# Side-chain replacements in a minibinder against a Nitrincola BRCT domain-containing protein

The target was a BRCT domain-containing protein from Nitrincola, possibly a single domain of it.

Target sequence: MASQKVVSITYTDLGGNTTERSIEIRSADDERFSAICHVSHAPRTFRFDRVSAVKSDTGQPIDRDTWIKTVSGNDIPYREPTRKRPVETDGRVSVLFTGLGNALKPYAISLAEEHDLRVVQKSVSARLGFLVTGPTAGPSKVAKAKEQGVQIISYEAFLMLLETGELDIE

Starting binder sequence: SPFNYAENMTADQQADYFKDLLNDPEFVKKYGLTEDEVKWYKRMLKRIPIEIFLDSFRELIEAKEAQQ

Predicted complex (target, then binder):
């Protein structure tokens, strides 16, 4: 019973990539949970509706719906991402931040990495998943993103995307 | 400076103080803050840690001062 904090989950990310991860749960609410990934030893935020399977620390299957109800208090069905996005060579969806300034940008990078996004530093390319704009974003990167068909979102929309896993809010 | 005035406040007091400044037409006019900037920072008060907010907002205010 106490060892059930350490589980292996089958998880599908924003890019539609499904992986199996060994995690130790830190906290949860009725939609999401925070856990330490045993490979990176870093906290990550996960959605319950992206978990398709659960195994104990000994590899024994645990009923997904029962586990989710125990941890979240809710019945949460599995939900595929509605859109697959371009990924980088490491399989992660990438973001580029522009116009956030020196104080906010490091915080935004940390959040993106916590949610298994790759932060790129240089320029907009067709492989980029999102261009995330702050209040001082200049027109050249925005224009390049439009030319390349790269999705442009505000920083507030980025925060909502991290919370929901879907881009359905401006 | 509002940042020096707020230096000894608690995080909750700082959030309330800067919320009030963003709602103050004289403050907004003094620094030439646009409606989009005001709306954005009001939203960020709820979304990011106060210390990050303060550093980010200071950057904006200093940029506005440099253009005067």
């Amino acid at each position: 019973m106490a060892s059930q904090k350490v589980v292996s989950i089958t998880y599908t990310d924003l890019g539609g990539n499904t992986t199996e991860r060994s995690i130790e749960i830190r906290s949860a609410d009725d939609e999401r949970f925070s856990a330490i990934c045993h490979v990176s030893h870093a906290p990550r935020t996960f959605r319950f509706d992206r978990v398709s399977a659960v195994k104990s620390d000994t590899g024994q299957p645990i009923d997904r719906d029962t586990w989710i109800k125990t941890v979240s208090g809710n019945d949460i069905p599995y939900r595929e991402p509605t859109r697959k996005r371009p990924v980088e060579t490491d399989g992660r969806v990438s973001v580029l931040f522009t116009g956030l300034g020196n104080a906010l940008k490091p915080y935004a990078i940390s959040l993106a990495e916590e949610h298994d996004l790759r932060v790129v530093q240089k320029s907009v390319s067709a492989r980029l998943g999102f261009l995330v704009t702050g209040p001082t974003a200049g027109p050249s990167k925005v224009a390049k993103a439009k030319e390349q068909g790269v999705q442009i979102i505000s920083y507030e929309a980025f925060l909502m995307l991290l919370e929901t896993g879907e881009l359905d809010i401006e | 400076s509002p940042f020096n005035y707020a230096e000894n406040m608690t995080a909750d007091q700082q959030a309330d103080y800067f919320k009030d400044l963003l709602n103050d037409p004289e403050f907004v006019k003094k620094y030439g803050l646009t409606e989009d900037e005001v709306k954005w920072y009001k939203r960020m008060l709820k979304r990011i840690p106060i210390e990050i907010f303060l550093d980010s907002f200071r950057e904006l205010i200093e940029a506005k001062e440099a253009q005067q």

All structures and outcomes here were computed rather than measured, and real binding may differ.

## Step 1: R43A and E59D

Replacing R43 with alanine and E59 with aspartate in the starting binder was expected to reduce affinity. R43, in helix 4, had formed a salt bridge with target E156, which alanine only grazed. E59, in helix 5, had hydrogen-bonded to the backbone of target N102 and A103. Aspartate kept the charge but lost those bonds, probably because it is one carbon shorter. Either loss could have mattered, and the starting design remained the template for further edits.

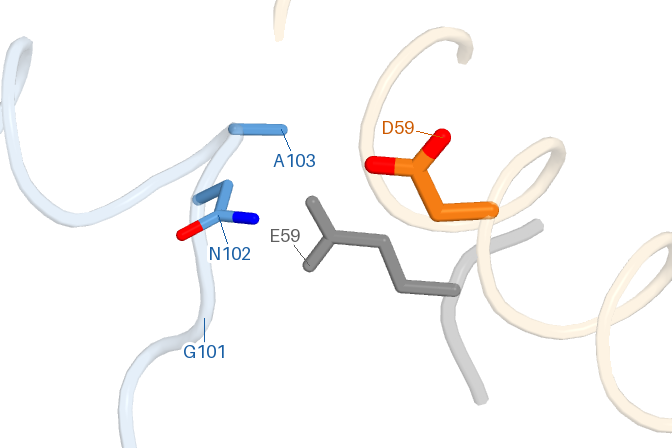
E59D near target G101, N102 and A103, with the old side chain in gray, the new one in orange and target residues in blue. The close-ups each come from a single predicted structure, whose polar contacts are dashed; only those that persist from model to model count as bonds in the text.

## Step 2: W40F

W40F, in binder helix 4, was expected to enhance affinity. Phenylalanine lay against target L104, P135 and Y155, as tryptophan had, so the smaller ring may simply have fitted this largely hydrophobic patch better. Binder E59 also gained contact with target G101 and a further hydrogen bond to N102. W40F was carried into the template.

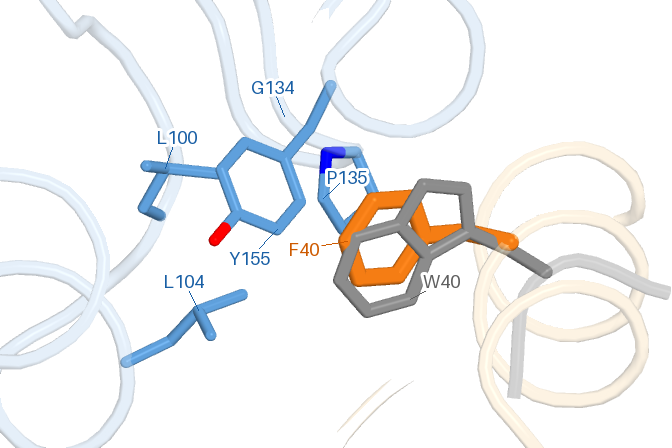
W40F among target L100, L104, G134, P135 and Y155.

## Step 3: E37A, D55W and E59N

A large drop in affinity was expected from E37A, D55W and E59N together. In the template, E37 in helix 4 had only brushed target P135 and T136, and D55 in helix 5 had just reached target A103. The variant could not be placed reliably on the target, leaving no new contacts to interpret. Shortening and neutralizing binder E59 was a plausible cause, as was the bulk of W55.

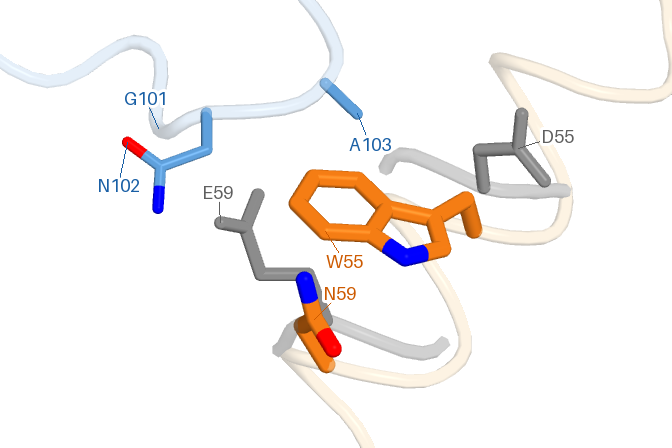
E59N and D55W beside target G101, N102 and A103.

## Step 4: F40Y

Adding a hydroxyl to the binder's ring through F40Y was expected to reduce affinity sharply. Where phenylalanine had rested against target L104, P135 and Y155, tyrosine gave no dependable bound arrangement. The site may have had neither room nor a hydrogen-bond partner for a polar group at the ring's tip.

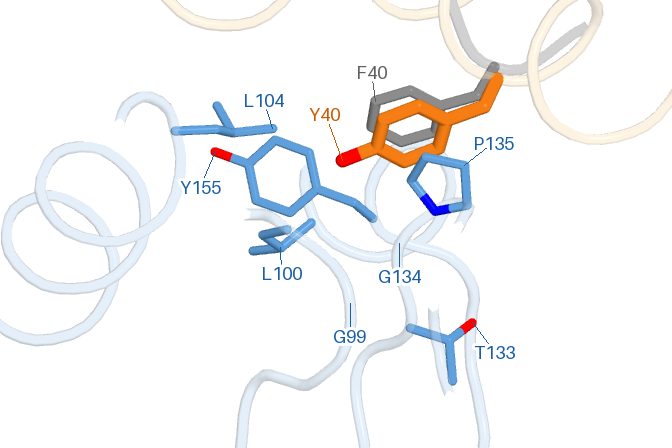
F40Y laid onto the earlier design's pose, with target G99, L100, L104, T133, G134, P135 and Y155.

## Step 5: E37N, P49K and D55I

With E37N, P49K and D55I, expected affinity fell far below the template's. Binder P49, in the loop between helices 4 and 5, had leaned on target Y107, whereas binder E37 and D55 had been peripheral. No trustworthy complex emerged. Losing proline may have loosened the loop and removed its contact with the aromatic ring, but the three replacements could not be separated.

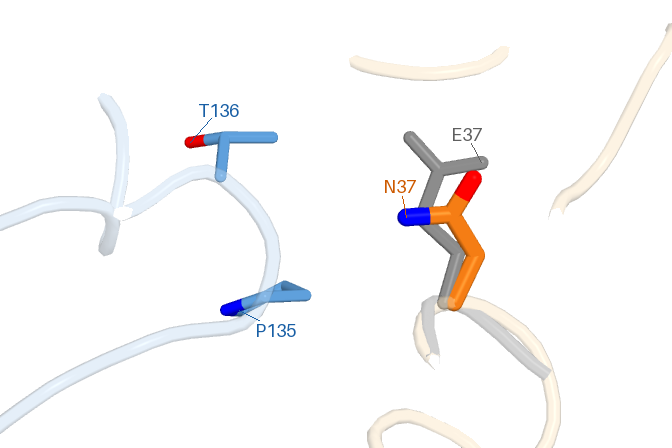
E37N superimposed on the earlier design's pose, near target P135 and T136.

## Step 6: E37Q, R43K and E59L

The combination of E37Q, R43K and E59L was expected to reduce affinity greatly. Binder K43 preserved the salt bridge to target E156, and Q37 gave up only faint contacts. Leucine at binder position 59, however, could not hydrogen-bond to the backbone of target N102 and A103, and it scarcely reached A103. That made E59L the likeliest cause, though it was not tested alone.

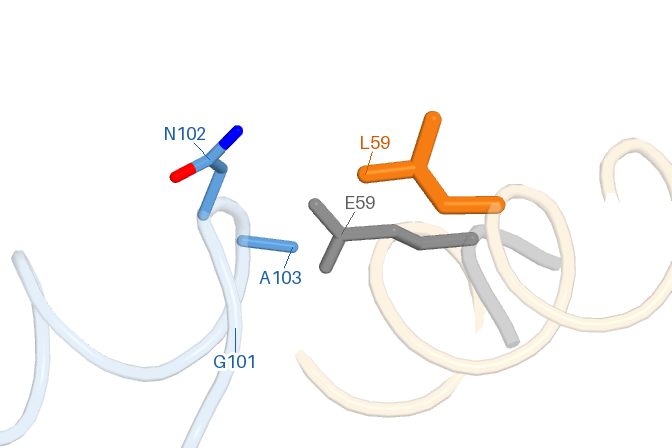
E59L next to target G101, N102 and A103.

## Step 7: E59W

On its own, E59W was expected to weaken affinity severely. The binder's glutamate had fitted against the target loop from G101 to A103, and with tryptophan the binder's placement became uncertain. Backbone NH groups are good partners for a carboxylate, and a bulky indole probably could not take over that role.

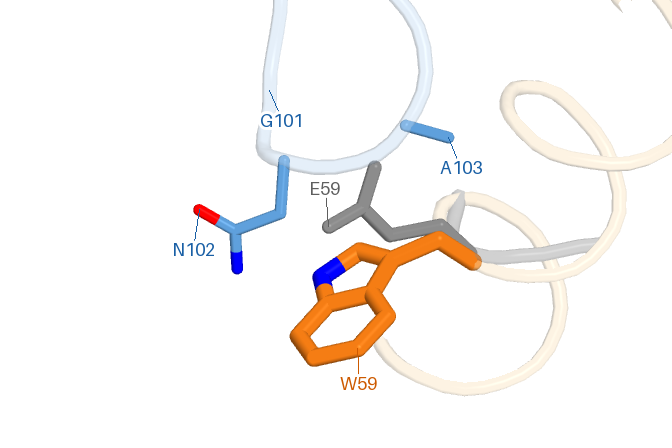
E59W overlaid on the earlier design's pose, with target G101, N102 and A103.

## Step 8: I48Q

I48Q, in the binder loop after helix 4, brought a large expected reduction in affinity. Glutamine still met target Y107, as isoleucine had, but binder M44 left target Y155, E156 and L159 for L104. The branched hydrophobic side chain may therefore have helped to position its neighbours, which a flexible amide did less well.

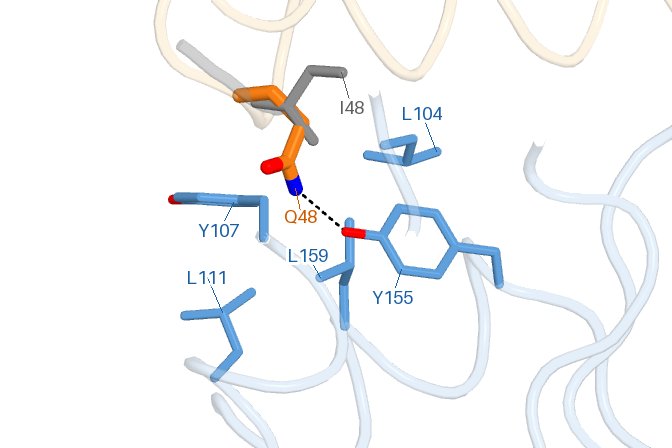
I48Q among target L104, Y107, L111, Y155 and L159.

## Step 9: I48S

Serine at the same position, I48S, was expected to reduce affinity substantially. It made only glancing contact with target Y107, Y155 and L159, and binder M44 shifted as it had with glutamine. Similar results from polar residues of different sizes suggested a need for hydrophobic bulk, and the template kept I48.

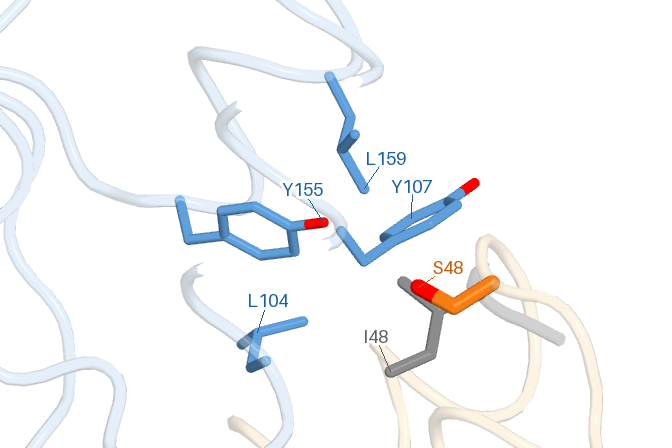
I48S with target L104, Y107, Y155 and L159.

## Step 10: F40Q

Affinity was expected to fall steeply with F40Q. The binder's glutamine retained target P135 but lost L104 and Y155. Among other adjustments, binder M44 exchanged target E156 and L159 for L104. New contacts from binder R47 to target M160 and binder I48 to target L159 apparently did not make up for the missing ring.

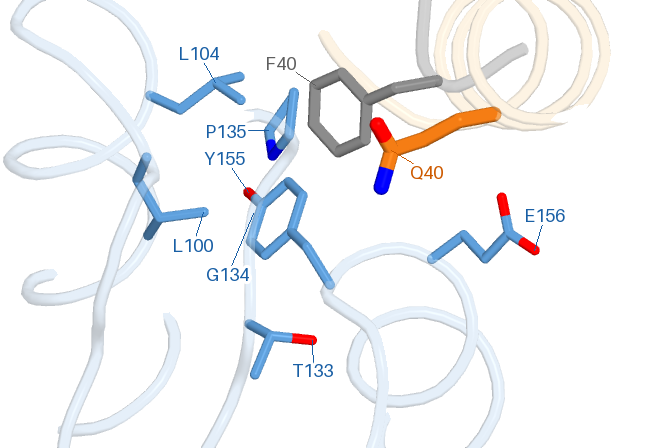
F40Q surrounded by target L100, L104, T133, G134, P135, Y155 and E156.

## Step 11: M44S and D55E

Pairing M44S with D55E was expected to reduce affinity by a wide margin. M44, in binder helix 4, had spanned target Y155, E156 and L159, while serine made no lasting contact. Binder E55 settled against target A103, but binder E59 lost its contact with G101 and its added hydrogen bond to N102. Removing methionine's long nonpolar chain seemed the likelier cause, although D55E may have contributed.

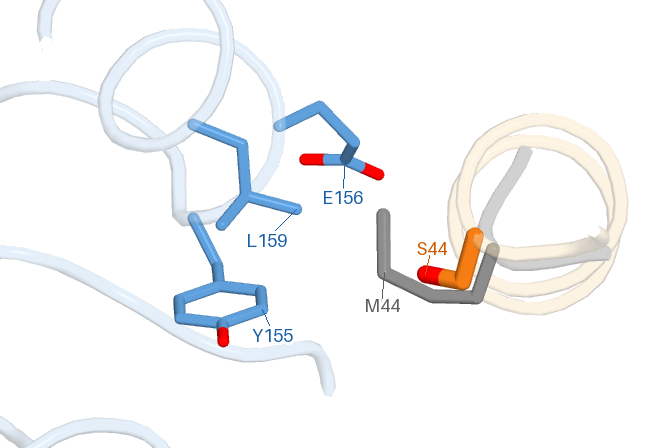
M44S facing target Y155, E156 and L159.

## Step 12: F40L

F40L was expected to reduce affinity, though less than F40Y or F40Q. Leucine kept target P135 and Y155 and added E156, but lost L104. Binder M44 again moved to target L104 at the expense of its former partners. Hydrophobicity seemed to meet part of this site's needs, with a flat ring fitting better. The template still carried only W40F.

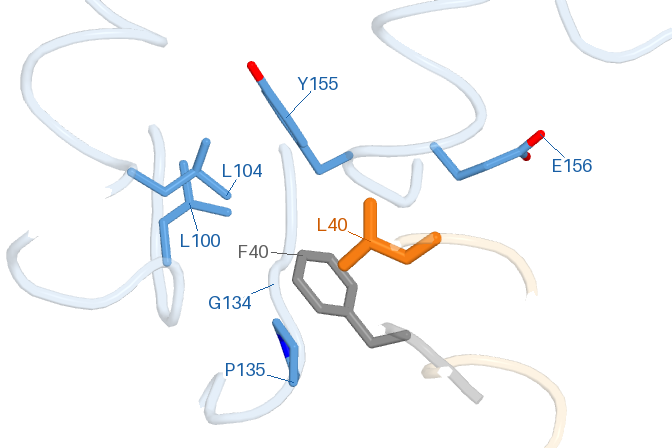
F40L amid target L100, L104, G134, P135, Y155 and E156.

## Step 13: R43S and S56A

Together, R43S and S56A were expected to enhance affinity. Binder S43 stayed against target E156 and replaced the salt bridge with a hydrogen bond, which alanine had not offered in step 1. A positive charge there thus appeared dispensable. A56, in binder helix 5, lightly touched target A103 and L104, much as serine had, and binder I52 lost contact with L104. The contacts did not clearly explain the gain, and both replacements entered the template.

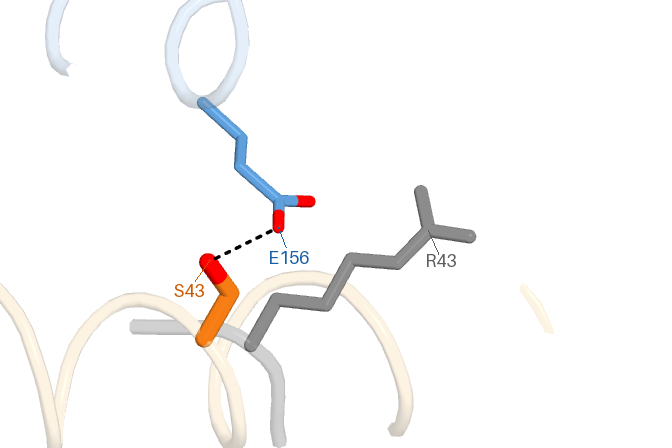
R43S beside target E156.

## Step 14: F40W, M44F and A56Y

Introducing F40W, M44F and A56Y was expected to reduce affinity strongly. Binder W40 gained target G134 but lost L104, which binder F44 and Y56 now contacted. F44 lacked methionine's contacts with target E156 and L159, and binder R47 also lost L159. Three enlarged side chains may have crowded one patch, with no single replacement clearly responsible.

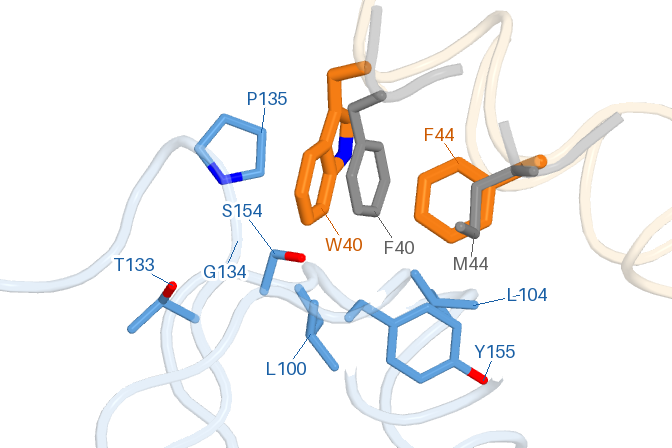
F40W and M44F with target L100, L104, T133, G134, P135, S154 and Y155.

## Step 15: L60F

L60F, in binder helix 5, was expected to leave affinity essentially unchanged. Neither leucine nor phenylalanine engaged the target consistently, so the extra nonpolar surface apparently went unused. The template kept L60.

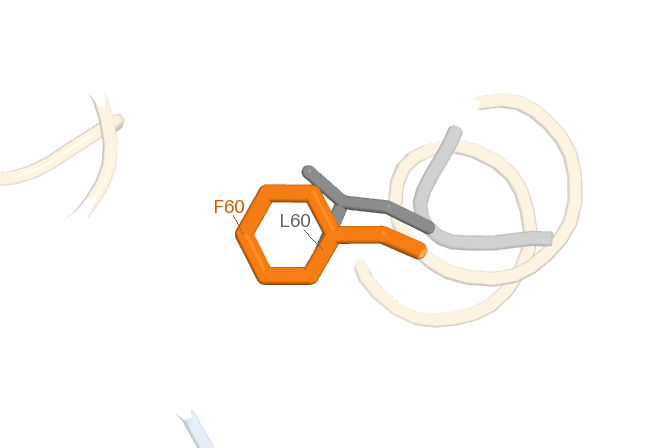
L60F, with no target residue close enough to be drawn.

## Step 16: Y41F, R47L and L60F

Enhanced affinity was expected from Y41F, R47L and L60F in combination. In binder helix 4, F41 sat firmly against target P135, which tyrosine had only skimmed. Binder L47 kept a hydrophobic contact with target L159 while giving up M160 and the salt bridge to E163. Binder F60 now reached target P135 and T136, although binder E59 lost its added hydrogen bond to N102.

Since L60F alone had been neutral, its new contacts seemed to depend on the other replacements. Removing the hydroxyl at binder position 41 may have let both rings gather around the target's proline. All three replacements joined the template.

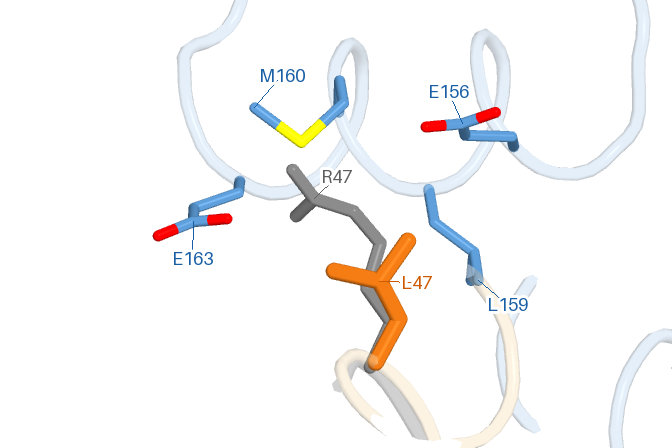
R47L near target E156, L159, M160 and E163.

## Step 17: F40M

F40M was expected to cost a great deal of affinity. Methionine contacted target G134, P135 and E156, abandoning L104 and Y155. Binder S43 lost its hydrogen bond to target E156, and binder M44 traded E156 and L159 for L104. As with glutamine and leucine, removing the ring seemed to unsettle the neighbouring side chains, and F40 stayed.

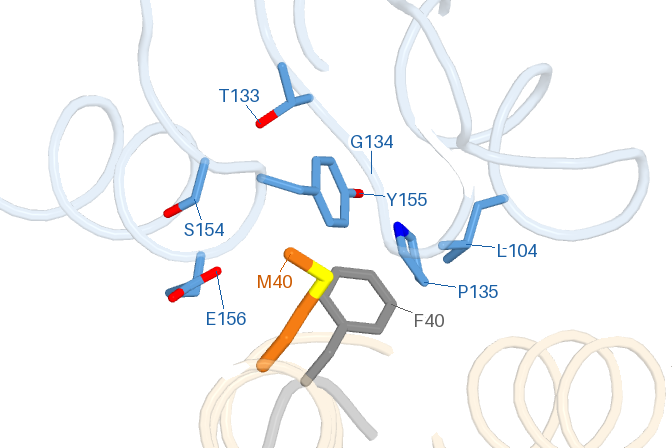
F40M among target L104, T133, G134, P135, S154, Y155 and E156.

## The resulting design

The best design came from step 16 and carried W40F, Y41F, R43S, R47L, S56A and L60F. Its interface was predicted with confidence, and its expected affinity was far above that of the start.

Final binder sequence: SPFNYAENMTADQQADYFKDLLNDPEFVKKYGLTEDEVKFFKSMLKLIPIEIFLDAFREFIEAKEAQQ

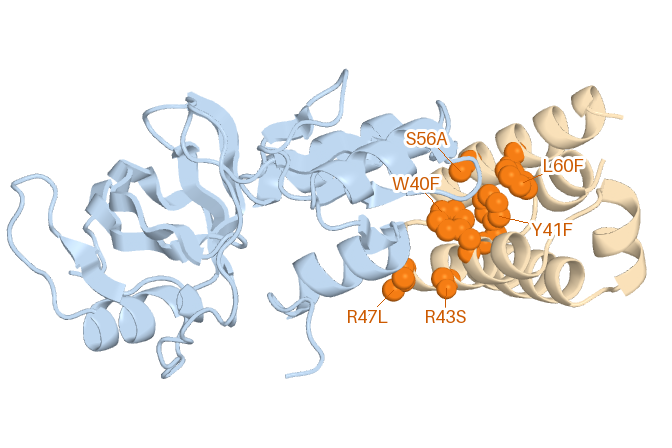
The whole final complex, with the target in pale blue, the binder in pale orange and side chains that differ from the start as orange spheres.

## What the target wants from a binder

The predictions favored phenylalanine at binder position 40, against target L104, P135 and Y155. Tryptophan and leucine were poorer, and tyrosine, glutamine and methionine much poorer. Around it, they favored binder M44 across target Y155, E156 and L159, and binder I48, P49 and I52 against target Y107. Of these surrounding positions, only 48 was tested alone, and it appeared to need hydrophobic bulk.

At binder position 59 they favored glutamate, with the length and charge to engage the backbone of target N102 and A103. Grouped replacements also supported binder S43 bonding to target E156, a small A56, L47 beside target L159, and the binder's F41 and F60 around target P135.

The predictions argued against polar groups at binder positions 40 and 48, any tested replacement of E59, and combinations that shrank M44, removed P49 or enlarged positions 40, 44 and 56 at once.